User: The target is a hemerythrin-like domain-containing protein from Actinomycetes.

Target sequence: MPVADRVRHGGARAGDTAITTPTPDTARARALADELREVHRRLRAALDLALDADPDDLDADPARDPLLYCWGFCAALEGHHRSEDDRLFPLLLRAHPDLAPVVGQLRQDHRMIDHLLGSLREAIRSGADADERARHLEGVAAIMESHFRFEERRVLPLLDALDPGDVPEPHELYGPLA

Starting minibinder: MWRELRRRWEEAGMTFEEFFQEFQPEFARVFLEVLEVRRRNGGTSEEEERRIWEEALGRIHAALERYAERNR

Computed backbone of the complex, before any changes:
């Protein structure tokens, strides 16, 4: 997803240029921060789609198929965390070695979430009903929300320190919903 | 729909991981399109969201045929 697909909310702040003029690196860091917030918003919305799906007929209307939404949500969230673990966090640690404890906590959160997603996938494979799927999704939701808030609080302010020559495309940093 | 999709990826010889790796872009596209529909309309639009999924599932079924041919 290029920056243009973000509804150009960065451009909506053009009225601030007279007070400060961002350098190219500052503008890029703000775009990376905006993209992480947007990916988190999309993941919350993807979870809501999985929770809202009709429980009564698994071959029904594809727009309401709970298994497609559950599988899609698992794939999107795991892809997001894998991209962060493999690409974003090493870049952050290069720029800020003192972040190692924070990154350690973030990776531990990812492992916990991956475990919960594994439990959800196994429940689906074994024929879990809507109540059981909802219990799994609600467990993921609570941990995911705490994790996103912590990550945004500790990571977003530091994205401007990333070396612009080393920053890959957003989907490589943030996964498939970027 | 889901039972038919699982039957087909299993017949194609895919593991679950292979299926999700192959189709992550389609799921991402669907979620992005559904989110844009909801943003634009200020709420759900069952008709538009159904069409988005139907088109995506058609592409997934076609891609499963190509995957099965490559791995026979």
């Amino acid at each position: 997803m290029p920056v243009a697909d973000r509804v150009r909310h960065g451009g909506a702040r053009a009225g601030d240029t007279a007070i400060t003029t961002p350098t190219p690196d500052t503008a890029r860091a703000r775009a990376l921060a905006d993209e992480l917030r947007e990916v988190h918003r999309r993941l919350r919305a993807a979870l809501d789609l999985a929770l809202d799906a009709d429980p009564d007929d698994l071959d029904a209307d594809p727009a309401r198929d709970p298994l497609l939404y559950c599988w899609g949500f698992c794939a999107a969230l795991e892809g997001h965390h894998r991209s962060e673990d493999d690409r974003l966090f090493p870049l952050l640690l290069r720029a800020h070695p003192d972040l190692a404890p924070v990154v350690g906590q973030l990776r531990q959160d990812h492992r916990m979430i991956d475990h919960l997603l594994g439990s959800l996938r196994e429940a689906i494979r074994s024929g879990a009903d809507a109540d059981e799927r909802a219990r799994h999704l609600e467990g993921v939701a609570a941990i995911m929300e705490s994790h996103f808030r912590f990550e945004e609080r500790r990571v977003l302010p530091l994205l401007d320190a990333l070396d612009p020559g080393d920053v890959p495309e957003p989907h490589e940093l943030y996964g498939p919903l970027a | 729909m889901w039972r038919e999709l699982r039957r087909r990826w299993e017949e194609a010889g895919m593991t679950f991981e292979e299926f999700f790796q192959e189709f992550q872009p389609e799921f991402a596209r669907v979620f992005l399109e559904v989110l844009e529909v909801r943003r634009r309309n200020g709420g759900t639009s069952e008709e538009e969201e159904r069409r988005i999924w139907e088109e995506a599932l058609g592409r997934i079924h076609a891609a499963l045929e190509r995957y099965a041919e490559r791995n026979r």

All structures and outcomes here are computed predictions, untested by experiment. What does L35D do in the binder?

Reply: It ranks higher than the start and becomes the reference, the design that further replacements build on. In helix 2, binder L35 rests against target R42 and A45. Aspartate trades those contacts for a salt bridge to target R41, which may outweigh repulsion from nearby target E38.

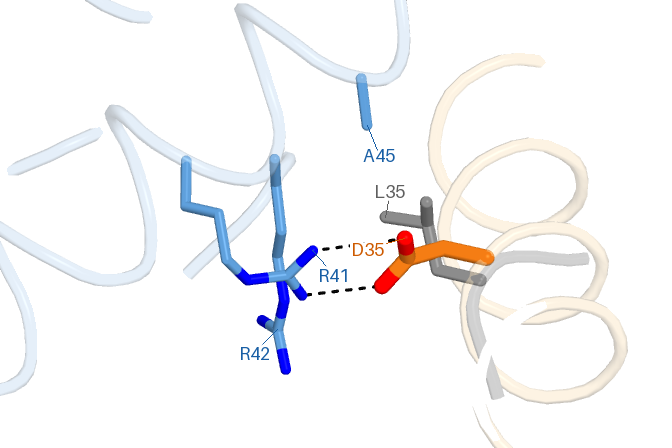
L35D with target R41, R42 and A45, showing the old side chain in gray, the new one in orange and target residues in blue. Here and below, any dashes link polar atoms that lie close in one sampled model; only those that persist from model to model count as bonds in the text.

User: What about F20I?

Reply: The ranking holds about level, so F20 stays. Both side chains touch target W71 from helix 2, suggesting that a smaller hydrophobic group can serve that contact.

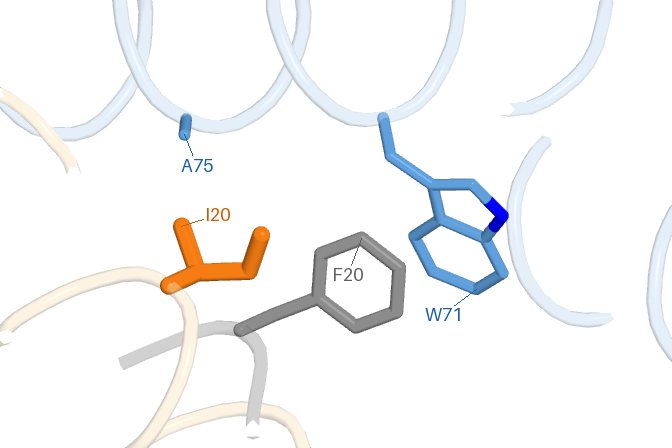
F20I beside target W71 and A75.

User: How does D35N fare?

Reply: It ranks far lower, and the reference keeps D35. Asparagine is similar in shape but lacks the charge for a salt bridge to target R41. That loss may matter, though the variant cannot be placed reliably enough to tell.

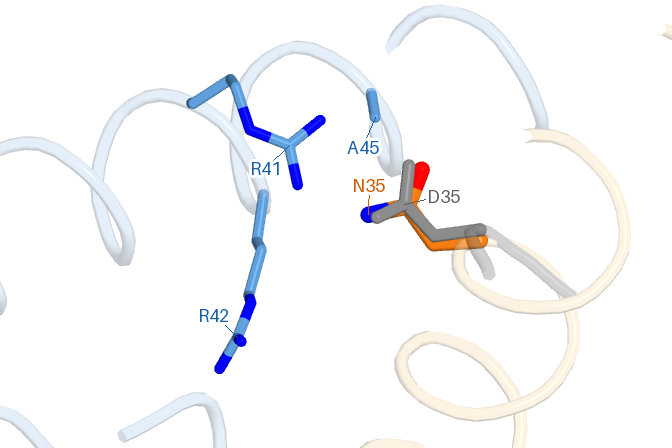
D35N with target R41, R42 and A45.

User: And M1Y?

Reply: Predicted binding is essentially unchanged, and M1 remains. At the binder's N-terminus, methionine touches target P62. Tyrosine keeps that contact, reaches target D61 and adds a backbone hydrogen bond to target D65, with no evident benefit.

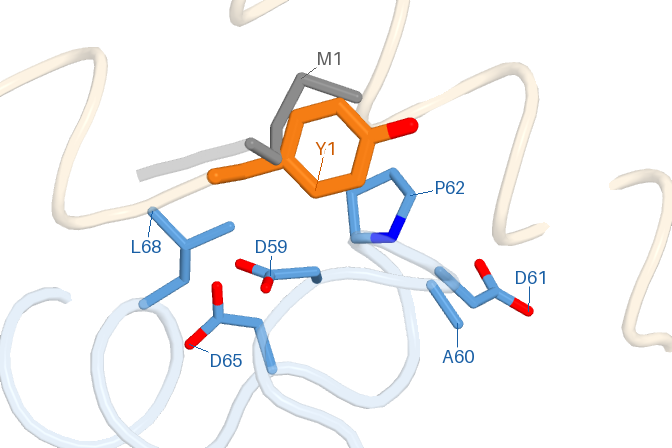
M1Y near target D59, A60, D61, P62, D65 and L68.

User: What happens with M1K+A28V+F31M?

Reply: This variant ranks alongside the reference and is set aside. Binder K1 loses target P62 and only grazes target D59. In helix 2, V28 adds target A76 to its contact with P176, while M31 keeps target A46, G72 and F73 but loses L49 and Y69. The replacements could be individually neutral or could offset one another.

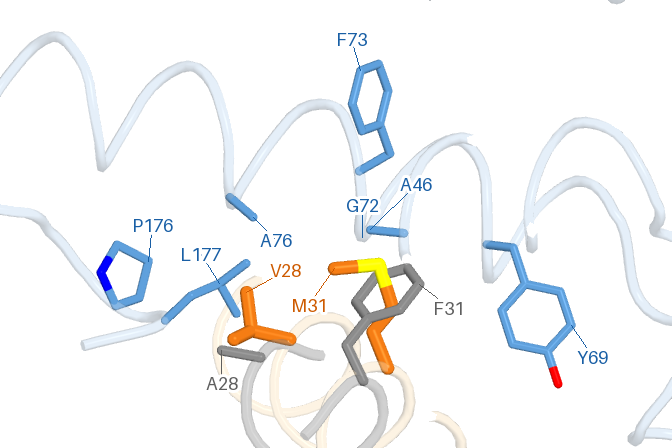
A28V+F31M with target A46, Y69, G72, F73, A76, P176 and L177.

User: What is the effect of Q24V?

Reply: The ranking hardly moves, so Q24 is retained. Valine keeps this helix 2 position against target P176 but loses contact with target A75, including a hydrogen bond to its backbone. That bond may be dispensable, or a new salt bridge from binder R3 to target D59 may compensate.

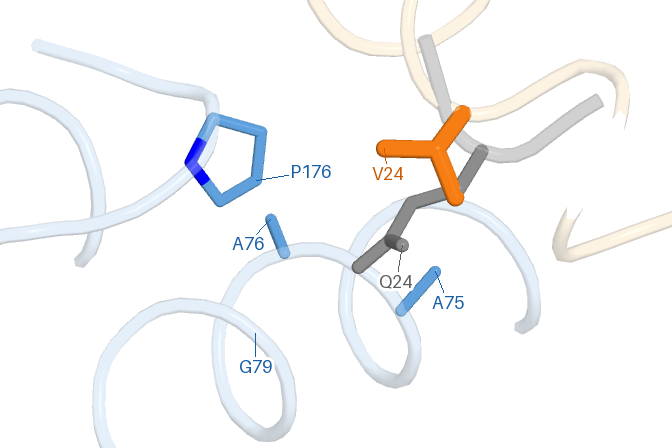
Q24V beside target A75, A76, G79 and P176.

User: How about R39I?

Reply: It is predicted to diminish binding sharply, and R39 stays. This helix 2 arginine lies near target R41 and R42, so removing its positive charge might be expected to ease repulsion. Instead, no dependable binding arrangement emerges, and the contacts do not explain why.

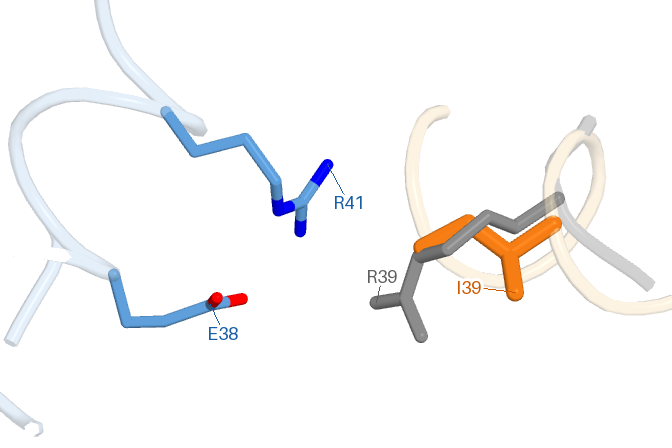
R39I near target E38 and R41.

User: What does F16R do?

Reply: It ranks lower and is dropped. Binder F16, in helix 2, lies against target W71 and R125. Arginine would bring a positive charge near target R125, a plausible penalty, although this variant's placement is uncertain.

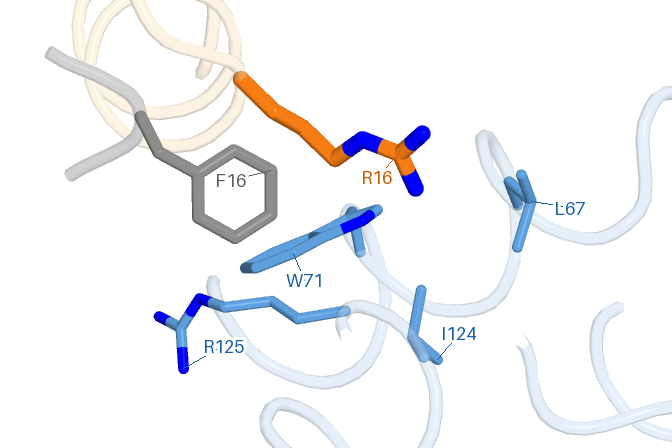
F16R with target L67, W71, I124 and R125.

User: And F31I?

Reply: This replacement is predicted to boost binding greatly, and it enters the reference. Isoleucine retains target A46, Y69 and G72, gives up L49 and F73, and reaches L177. Elsewhere, binder E17 gains a salt bridge to target R121, and binder F20 gains target C74 and R121.

A compact, branched side chain may seat helix 2 better than the aromatic ring does. Flexible methionine brings no such gain, but it appears only alongside other replacements.

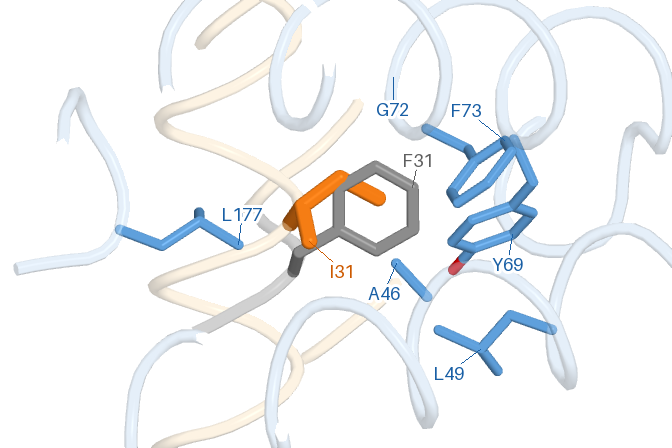
F31I among target A46, L49, Y69, G72, F73 and L177.

User: What comes of D35L?

Reply: It ranks higher, so the reference returns to L35 while keeping I31. Aspartate's salt bridges to target R41 and R42 disappear, as does its closeness to the negative target E38. Leucine instead lies against target R42, A45 and L49.

This reverses the earlier preference, and F31I is the only sequence difference between the two comparisons. Binder I31 may position the helix so that nonpolar contact at 35 is worth more than charge pairing.

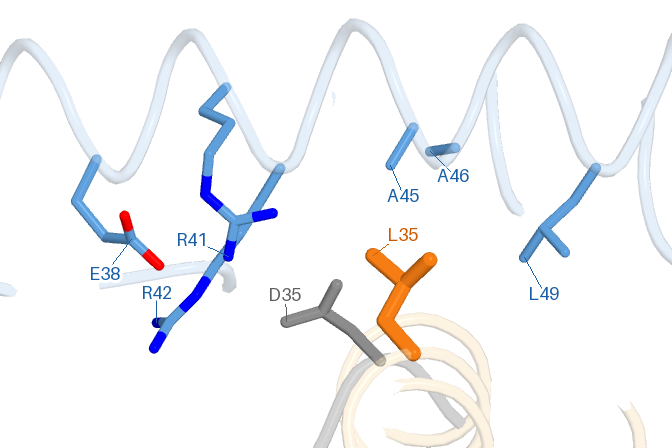
D35L with target E38, R41, R42, A45, A46 and L49.

User: How does W2F+F16Q+F20W compare?

Reply: It ranks far higher, and all three replacements carry forward. In helix 1, binder F2 keeps target L67 and W71, adds L68 and I124, and shifts its backbone hydrogen bond from target D59 to D65. Binder Q16 retains target W71 and R125 but loses R121. Binder W20 keeps target W71, C74, A75 and R121 and extends to E78.

The resized rings may fit better around target W71, while neutral glutamine avoids the charge that arginine brings to position 16. No single replacement can be given the credit.

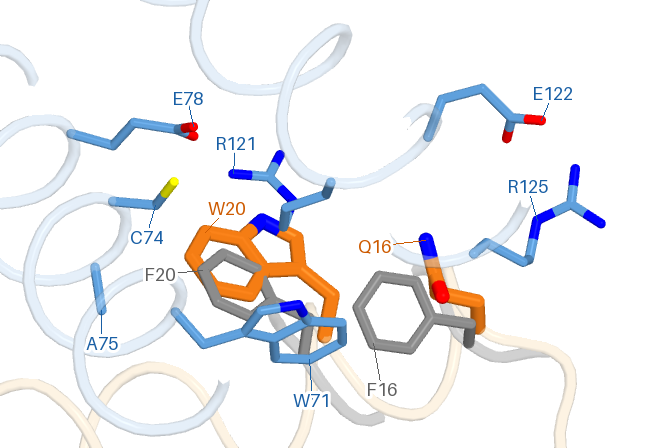
F16Q+F20W with target W71, C74, A75, E78, R121, E122 and R125.

User: What about L32M?

Reply: Predicted binding stays much the same, leaving L32 in place. Both side chains reach target R42 and L177 from helix 2, consistent with their similar size and nonpolar character.

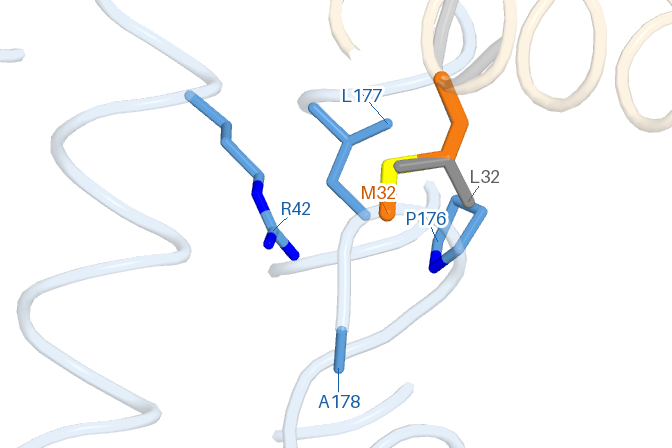
L32M beside target R42, P176, L177 and A178.

User: What happens with W53I?

Reply: It is predicted to diminish binding, so the reference keeps W53. From helix 3, tryptophan covers target P62, L68 and Y69 and forms a hydrogen bond to Y69. Isoleucine touches target A63, L68 and Y69 but cannot make that bond. Losing both the broad ring and its polar NH probably contributes, and binder F2, W20 and F27 also lose contacts.

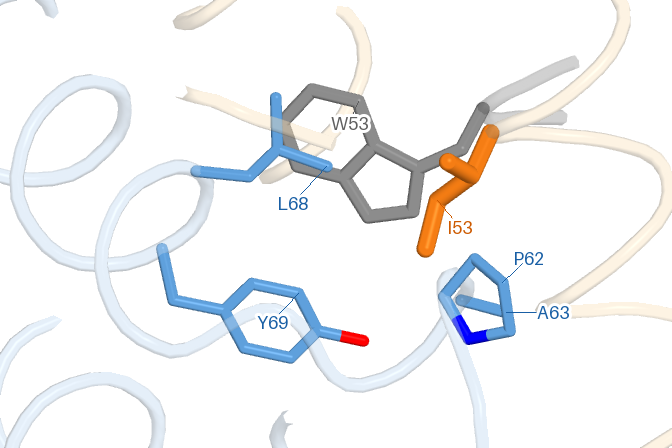
W53I with target P62, A63, L68 and Y69.

User: And L5M?

Reply: The variant ranks about even with the reference, and L5 remains. Either side chain only brushes target L68 from helix 1, so there seems little to gain or lose.

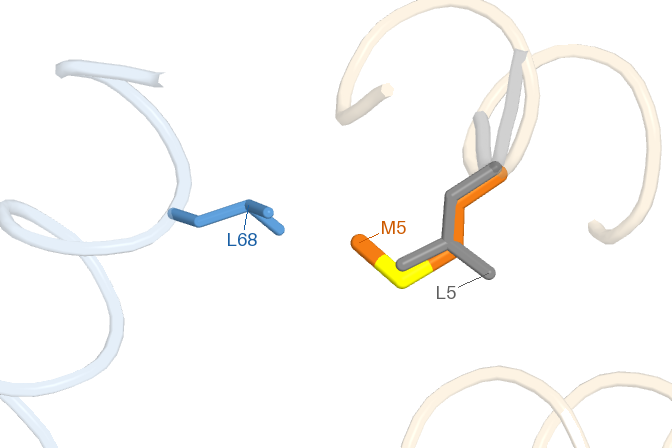
L5M near target L68.

User: How does R3Y fare?

Reply: There is no appreciable shift in rank, so R3 stays. In helix 1, arginine has only marginal contact with target D59. Tyrosine meets target L67, but binder L57 loses target L68, perhaps cancelling any benefit.

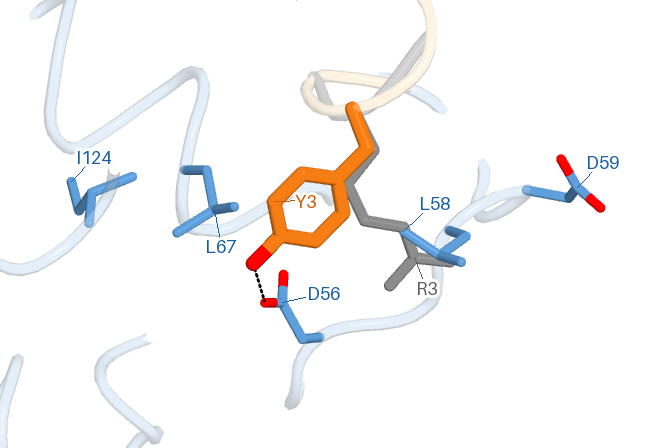
R3Y with target D56, L58, D59, L67 and I124.

User: Which design ranks highest overall?

Reply: The design carrying W2F+F16Q+F20W+F31I ranks far higher than the start, and its interface is predicted with confidence.

Final sequence: MFRELRRRWEEAGMTQEEFWQEFQPEFARVILEVLEVRRRNGGTSEEEERRIWEEALGRIHAALERYAERNR

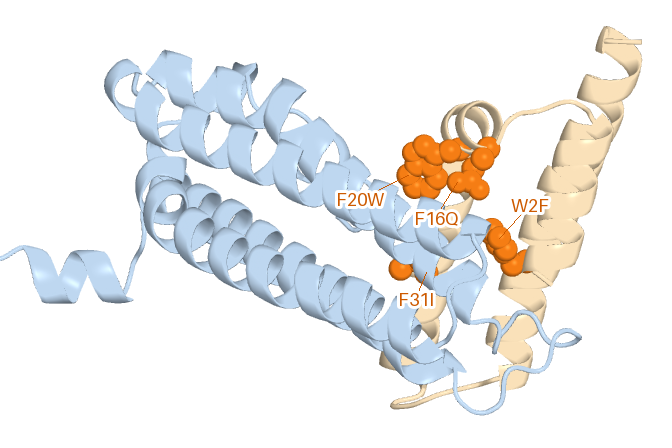
The final complex, with the target in pale blue, the binder in pale orange and side chains that differ from the start as orange spheres.

User: What does this target want from a binder?

Reply: The predictions favor a largely hydrophobic face around target L68, Y69, W71 and G72. On the binder, aromatic F2 and W20 with neutral Q16 are favored as a set, surrounding target W71 along with binder W9, F19 and F27. Binder position 31 does best with compact, branched isoleucine, and position 53 with tryptophan, which both covers target Y69 and hydrogen bonds to it. With I31 present, leucine is preferred at 35, while 32 accepts leucine or methionine. Binder E46 and R50 form salt bridges to target R64 and D61, respectively, though no variant tests them.

The predictions argue against arginine at binder position 16, isoleucine at 39 or 53, and asparagine at 35, at least in the backgrounds tried. Extra contacts at binder positions 1 and 3 bring no predicted gain. Position 35 suggests that a preference is worth rechecking once a neighbor on the same helix changes.